Researcher: The target is a cysteine dioxygenase family protein from a Planctomycetota bacterium: MTTSPDPTFAPPIRRLLDRVAAAAKLNDIEATCAGVKAALCEEIVDGGLELPRELVRPASDRYARRLLAKCPDNLFAIVIMVWGTGQGTPIHDHAGKWCVECVYDGRIKVTSYDRLEETETTARFRAEDVVFAEKGNAGALIPPRDYHVIENAREAPSVTIHVYGGEMDGCHAFFPLEADCYEKKWCDLCYTPIE

The starting antibody Fv is: VH: QVQLVQSGAELKKPGSSVKVSCKASGYTSTNPTYNWVKQAPGQGLEWIGRINTEIGSTHYNQDFKDKATLTVDKSTNTAYMELSSLRSEDTAVYYCARVAPPSSLDWGQGTLVTVSS VL: DIQMTQSPSTLSASVGDRVTITCKASENNKNEASWYQQKPGKAPKLLIYGTSKLQTGVPSRFSGSGSGTDFTLTISSLQPDDFATYYCGQYDVDTKTFGQGTKVEVK

Computed backbone of the complex, before any changes:
């Protein structure tokens, strides 16, 4: 995996990588997330950003998760998520990392959650907000207020770009038990093969 | 909003097996957990077990761990319960129930399984 | 395994009555209780979760209370639609248990 801009990337992708790298070096998480958010939105809407076709192909069993780039010193990673019809996530956190997400193509429903109680094995949640997002819409997720669900909101694949404050190879996910109570588990996150 | 449709009634011989399906209809992209519940004629509710769709993890009532097998097919939004080595005591209505974020709980219409002669 | 014992098994009541159904767990595992309503030939319906929280769409005449091993479902003023069988339930990460049921019938 490359950790600095790969010279074979198309100019819009290289520009995105340079802008994200600059923002990630700021010593203020809010400023970093604002800079990453601006970079994603502007490059997607006005900058002609086109992702390689092999990174945006949906998977049949679950959403696809593919690495676009990772910083050498693990300051950030950029991951492409592809949501087929009916695909989404459990309630999950981001392993203590900041995250900025932007819709590249399609329509996504994002539900944010308040954590009400937590034990070693369970948590209770209440839905806080529901947002529908389309191309160029972005949001920042800063722990500890980063519990959410992402769901595809159309009858065709949707694609999002996710920038994490370091490579995220796992997170807590929460699986329904009854009512507002969920089983808490650490889940490893793997990359989907390029087909 | 989400509707669960179970497979139709089954008439089975002792010693055979049956596989009951529970299909969620509508636009479902959440991480549901399915529970299965037995209700023998004139009796109360008895929990069989549950399965989480995302990771396939299962938990079984001890009384059913050698009787029931729970599976899911994420691509069709369908949960399955297979009952093995059927006996007359397995005659019951079997319900599936789907738990999903934020706190939804939906029940299927029930499937009558009759085990006789 | 936790066992849930409901009282009474059958209850005769008239429209307008205050109805109380109790459920006792065989041991205190600090878990919350749920309450379900079932009408003949129909699937159960969740009424109360988390011991006292009302499920969306359930009339406010239903309420739940309790802690430890003792849980109560109350119908403040019984309506014709409330004649049914009621079940309590309790769960944890590994299991779920139902009470044996309480039939509420016309007096």
């Amino acid at each position: 995996m490359t950790t600095s801009p790969d010279p074979t990337f198309a100019p819009p992708i290289r520009r995105l990588l340079d802008r994200v790298a600059a923002a990630a070096k700021l010593n203020d998480i809010e400023a970093t997330c604002a800079g990453v958010k601006a970079a994603l939105c502007e490059e997607i809407v006005d900058g002609g950003l086109e992702l390689p076709r092999e990174l945006v192909r949906p998977a049949s069993d679950r959403y696809a998760r593919r690495l676009l780039a990772k910083c050498p010193d693990n300051l950030f990673a950029i991951v492409i998520m592809v949501w087929g019809t009916g695909q989404g996530t459990p309630i999950h956190d981001h392993a203590g990392k900041w995250c900025v997400e932007c819709v590249y193509d399609g329509r996504i429903k994002v539900t944010s959650y308040d954590r009400l109680e937590e034990t070693e094995t369970t948590a209770r949640f209440r839905a806080e907000d529901v947002v529908f997002a389309e191309k160029g819409n972005a949001g920042a997720l800063i722990p500890p207020r980063d519990y959410h669900v992402i769901e595809n909101a159309r009858e065709a694949p949707s694609v999002t770009i996710h920038v994490y404050g370091g490579e995220m190879d796992g997170c807590h996910a929460f699986f329904p038990l009854e009512a507002d109570c969920y089983e808490k588990k650490w889940c490893d996150l793997c990359y989907t093969p390029i087909e | 909003q989400v509707q669960l449709v179970q497979s139709g009634a089954e008439l089975k011989k002792p010693g055979s097996s049956v596989k009951v399906s529970c299909k969620a209809s509508g636009y479902t992209s959440t991480n549901p957990t399915y529970n299965w519940v037995k209700q023998a004629p004139g009796q109360g509710l008895e929990w069989i077990g549950r399965i989480n769709t995302e990771i396939g993890s299962t938990h079984y009532n001890q009384d059913f761990k050698d009787k029931a097998t729970l599976t899911v097919d994420k691509s069709t939004n369908t949960a399955y319960m297979e009952l093995s080595s059927l006996r007359s005591e397995d005659t019951a209505v079997y319900y599936c129930a789907r738990v999903a974020p934020p706190s939804s709980l939906d029940w299927g219409q029930g499937t009558l399984v009759t085990v006789s002669s | 395994d936790i066992q849930m014992t409901q009282s009474p098994s059958t209850l005769s009541a008239s429209v307008g009555d205050r109805v109380t159904i109790t459920c006792k767990a065989s041991e205190n595992n600090k878990n919350e209780a749920s309450w379900y309503q079932q009408k003949p030939g129909k699937a159960p319906k969740l009424l109360i979760y988390g011991t006292s929280k009302l499920q969306t769409g359930v009339p406010s005449r239903f309420s739940g209370s309790g802690s430890g091993t003792d849980f109560t479902l109350t119908i403040s003023s019984l309506q014709p639609d409330d004649f049914a069988t009621y079940y309590c339930g309790q769960y944890d990460v590994d299991t779920k248990t139902f009470g044996q049921g309480t039939k509420v019938e016309v007096k």

Where do they meet?

Modeller: These structures and binding outcomes all come from computation, not measurement. I number each chain sequentially, marking antibody residues H: or L: and leaving target residues unprefixed. The site centres on the target's F175 to K185, mostly strand with a loop at A179 and D180. Loops around R62 and P90 also contribute.

Researcher: Would H:S103G be preferred over the starting design for engaging the target?

Modeller: Yes, it is predicted to bind better and becomes the working design. In CDR-H3, serine rests against A179 and D180, whereas glycine only grazes A179 and Y182. H:P102 leaves A127, but H:Y27 gains a hydrogen bond to E151 and L:E32 a salt bridge to R124. Shedding the hydroxyl may let the antibody settle differently.

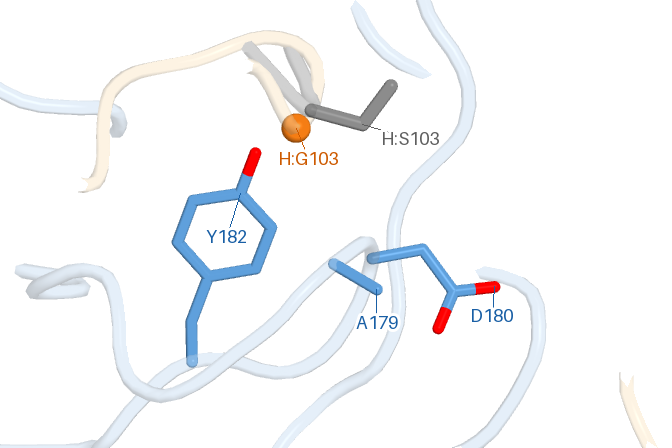
H:S103G beside A179, D180 and Y182, with the old side chain gray, the new one orange and target residues blue. Only one of the repeated predictions is pictured each time, with dashes for its possible hydrogen bonds; the description keeps to bonds found in a majority of the models.

Researcher: Is the H:A100V mutant expected to bind worse?

Modeller: Yes, far worse in the prediction, so alanine stays. This CDR-H3 residue just brushes P176, and valine yields no reliable placement of the antibody. I suspect its branched side chain crowds the loop.

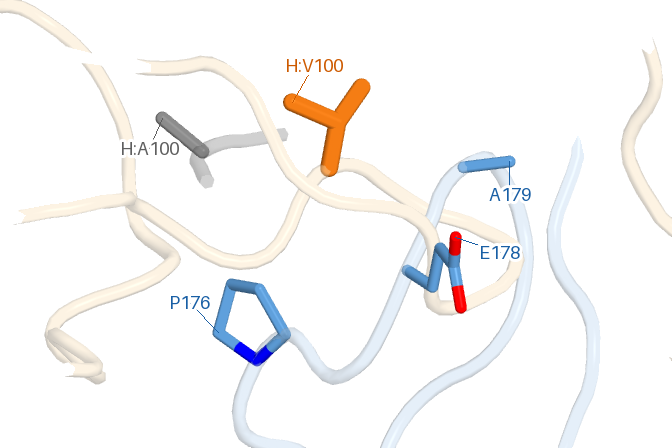
H:A100V laid onto the working design's pose near P176, E178 and A179.

Researcher: Would H:N31Y tighten or loosen the predicted grip?

Modeller: Loosen it greatly, so it is dropped. This CDR-H1 asparagine hydrogen-bonds to the backbone of G88 and T89 and lies against T89 and P90. The mutant has no dependable modelled complex, but a large ring plausibly cannot replace a compact amide so close to the target's backbone.

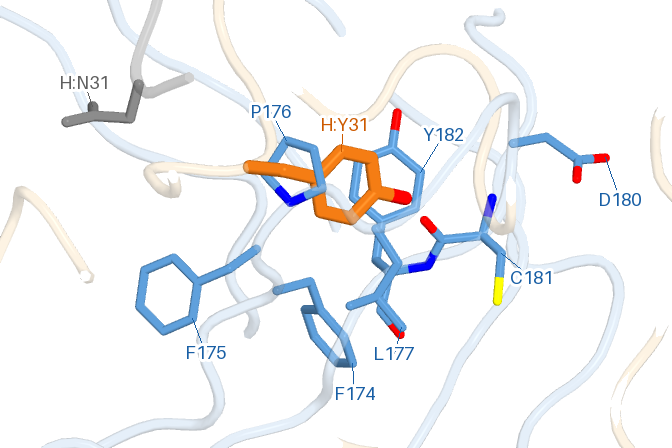
H:N31Y laid onto the working design's pose, with target residues including F175, P176 and Y182.

Researcher: Following H:Y27D, how does the antibody compare with the working design?

Modeller: It is predicted to bind far worse, and tyrosine stays. H:Y27, in CDR-H1, hydrogen-bonds to E151. Aspartate might be repelled by that glutamate or might unsettle the loop; with no trustworthy pose, I cannot tell which.

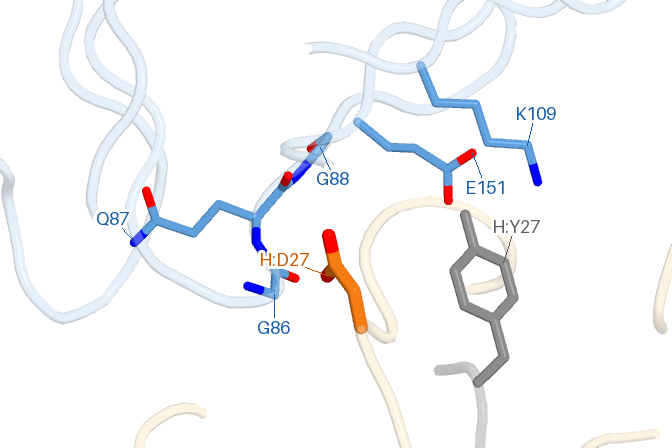
H:Y27D laid onto the working design's pose near Q87, K109 and E151.

Researcher: Will the target be bound less tightly after H:E54F?

Modeller: No, more tightly in the model, and the swap is carried forward. In CDR-H2, glutamate forms a salt bridge with R62 and touches P90 and F175. Phenylalanine keeps the latter contacts, lies against R62 and Y63, and makes a backbone hydrogen bond with R62. Covering this ring-rich patch seems worth more than the salt bridge. The gain comes even though H:Y27 loses its bond to E151 and H:N31 its packing against T89 and P90.

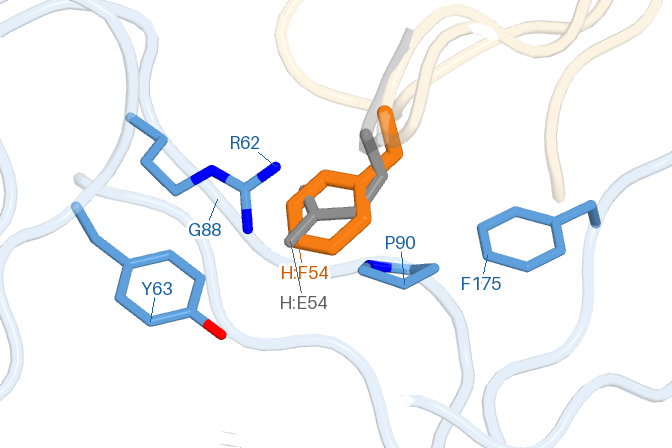
H:E54F among R62, Y63, P90 and F175.

Researcher: What's H:P101Y likely to do to binding?

Modeller: Likely nothing, so proline stays. It sits in CDR-H3 against P176 and Y182, while tyrosine only skims A179 and Y182. H:N31 also loses its bonds to G88 and T89. New contacts from H:T30 to Q87 and G88, and from H:N31 to P90, may compensate.

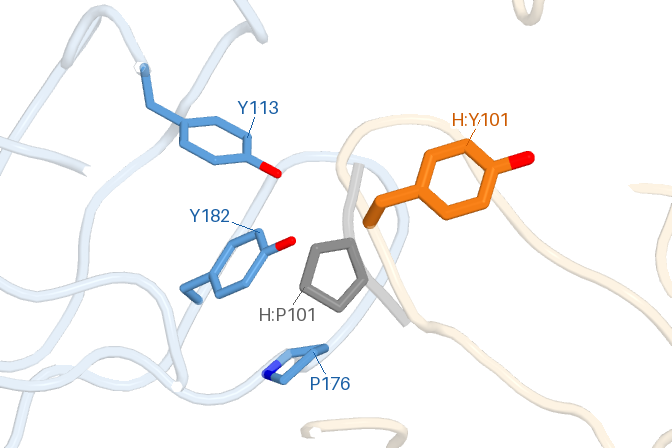
H:P101Y near Y113, P176 and Y182.

Researcher: Would H:G103A be preferred over the working design?

Modeller: No, neither is predicted to bind better, and glycine remains. Alanine turns a glancing contact with A179 into a closer one, while H:F54 loses its packing against R62. Since a methyl fits, serine's drawback was perhaps its hydroxyl rather than simply having a side chain.

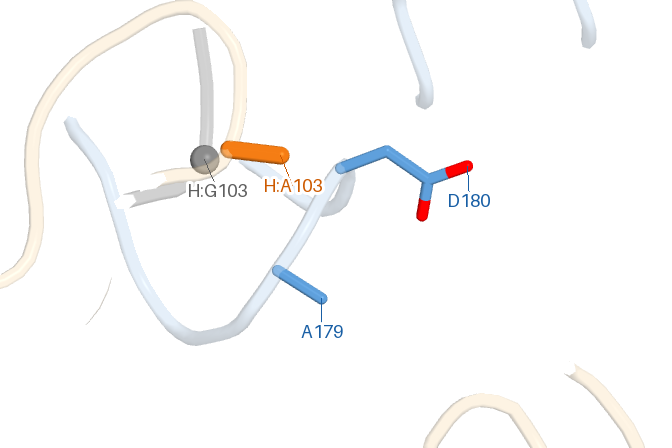
H:G103A beside A179 and D180.

Researcher: Is the L:Y49F mutant going to bind worse?

Modeller: No, about equally by prediction, so it is not adopted. This framework tyrosine leans on A179, and phenylalanine on both A179 and D180. The ring appears to supply the contact, with little help from the hydroxyl.

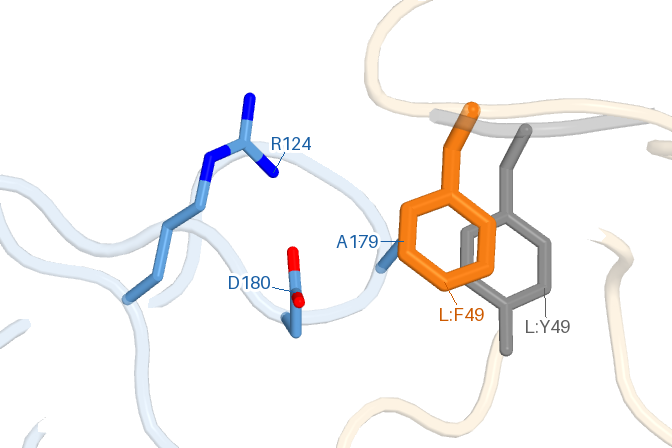
L:Y49F near R124, A179 and D180.

Researcher: Would H:F54L tighten or loosen the modelled grip?

Modeller: Loosen it, so phenylalanine stays. Leucine retains P90 but gives up R62, Y63 and F175, including the backbone hydrogen bond. H:N31 loses its bond to G88 too. H:T30 gains contact with Q87 and G88, and H:V99 with E178, evidently without making up the difference. Hydrophobicity alone seems insufficient; the patch probably needs a broad, flat ring.

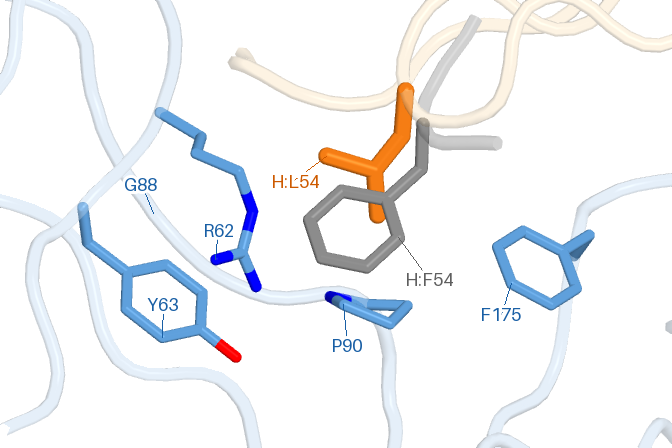
H:F54L among R62, Y63, P90 and F175.

Researcher: Following H:S57E, how does binding compare?

Modeller: It is predicted to improve, making this the working design. The CDR-H2 serine hardly reaches K185, whereas the longer, negative glutamate forms a salt bridge with it. That attraction apparently outweighs having the like-charged E183 nearby.

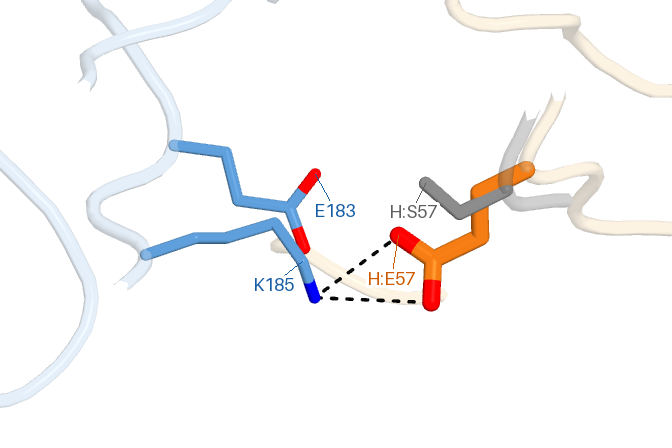
H:S57E beside E183 and K185.

Researcher: Will the target be held less tightly after L:S34T?

Modeller: No, the predicted hold is about equal, and serine is retained. In CDR-L1, serine hydrogen-bonds to E178, while threonine merely presses against it, and L:Y49 loses contact with D180. The missing bond may matter little because L:Y36 and L:K96 also engage E178.

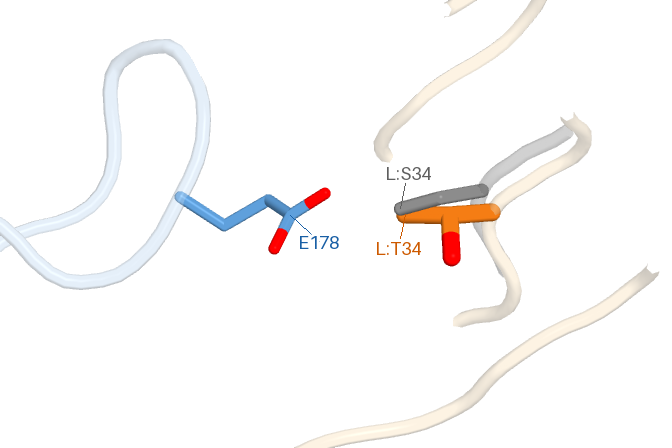
L:S34T beside E178.

Researcher: What's H:N31D likely to do to binding?

Modeller: Likely diminish it, so asparagine stays. Its bonds to the G88 and T89 backbone give way to faint contacts with those residues, P90 and P176. Aspartate is similar in size but cannot donate hydrogen bonds to backbone carbonyls. H:P101Y lost the same bonds without a predicted penalty, however, so the added charge may also matter.

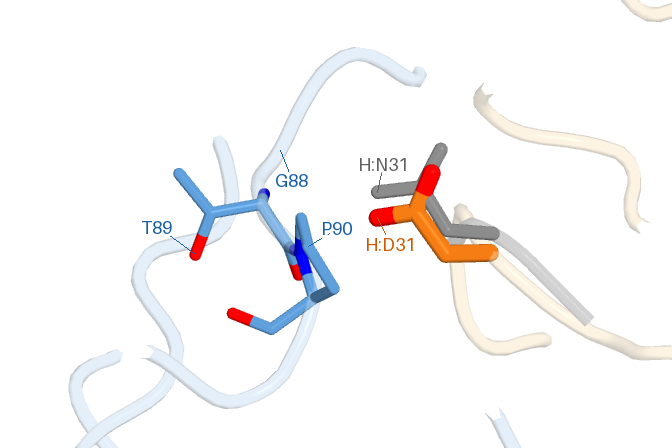
H:N31D near G88, T89 and P90.

Researcher: Would H:F54Y be preferred over the working design?

Modeller: No, the two are predicted to bind comparably, and phenylalanine remains. Tyrosine preserves the backbone bond and the contacts with R62, Y63, P90 and F175, adding hydrogen bonds to R62 and Y63. These bring no clear benefit, perhaps because they only replace bonds to water. The shared ring seems to be what counts.

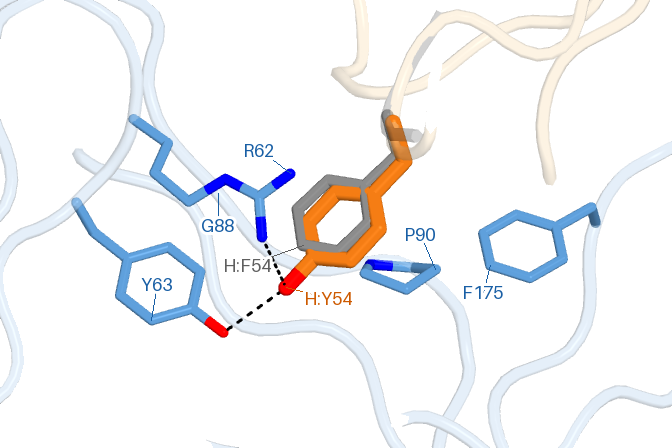
H:F54Y among R62, Y63, P90 and F175.

Researcher: Is the H:T33L mutant expected to bind worse?

Modeller: Yes, the prediction is worse, so threonine stays. This CDR-H1 residue nestles against P176 and hydrogen-bonds to its backbone. Leucine has no hydroxyl and meets F175 instead. H:N31 loses its backbone bonds and H:R50 leaves L177, while H:S29 bonds to the G86 backbone, H:P32 meets F175 and H:K74 meets D61. I infer that the bulkier side chain shifts the heavy chain into a poorer fit.

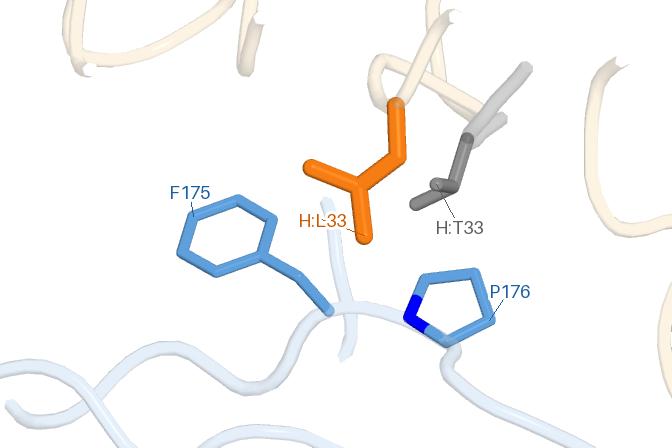
H:T33L beside F175 and P176.

Researcher: Which design comes out best overall?

Modeller: H:S103G+H:E54F+H:S57E, which has a confidently modelled interface and is predicted to bind far better than the start: VH: QVQLVQSGAELKKPGSSVKVSCKASGYTSTNPTYNWVKQAPGQGLEWIGRINTFIGETHYNQDFKDKATLTVDKSTNTAYMELSSLRSEDTAVYYCARVAPPGSLDWGQGTLVTVSS VL: DIQMTQSPSTLSASVGDRVTITCKASENNKNEASWYQQKPGKAPKLLIYGTSKLQTGVPSRFSGSGSGTDFTLTISSLQPDDFATYYCGQYDVDTKTFGQGTKVEVK

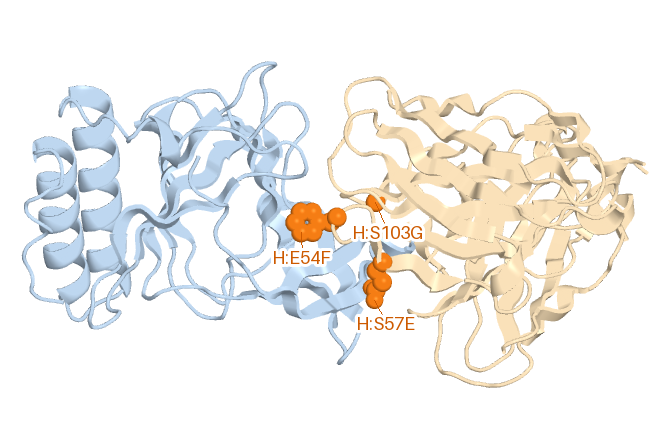
The whole final complex, with the target pale blue, the antibody pale orange and side chains that differ from the start as orange spheres.

Researcher: What does this target want from a binder?

Modeller: The predictions favor an aromatic ring at H:54 against R62, Y63, P90 and F175, an acid at H:57 for K185, and glycine or alanine at H:103. They favor keeping tyrosine at H:27, alanine at H:100, and the compact hydrogen-bond donors H:N31 and H:T33 facing target backbone.

In the modelled light chain, L:S34, L:Y36 and L:K96 surround E178, L:E32 pairs with R124, and L:K53 with D180, though of these only L:34 was varied. It tolerates threonine, just as L:49 tolerates phenylalanine and H:101 tyrosine, without predicted gain. The predictions argue against extra bulk at H:31, H:33 or H:100, aspartate at H:27 or H:31, and trading the H:54 ring for leucine or glutamate.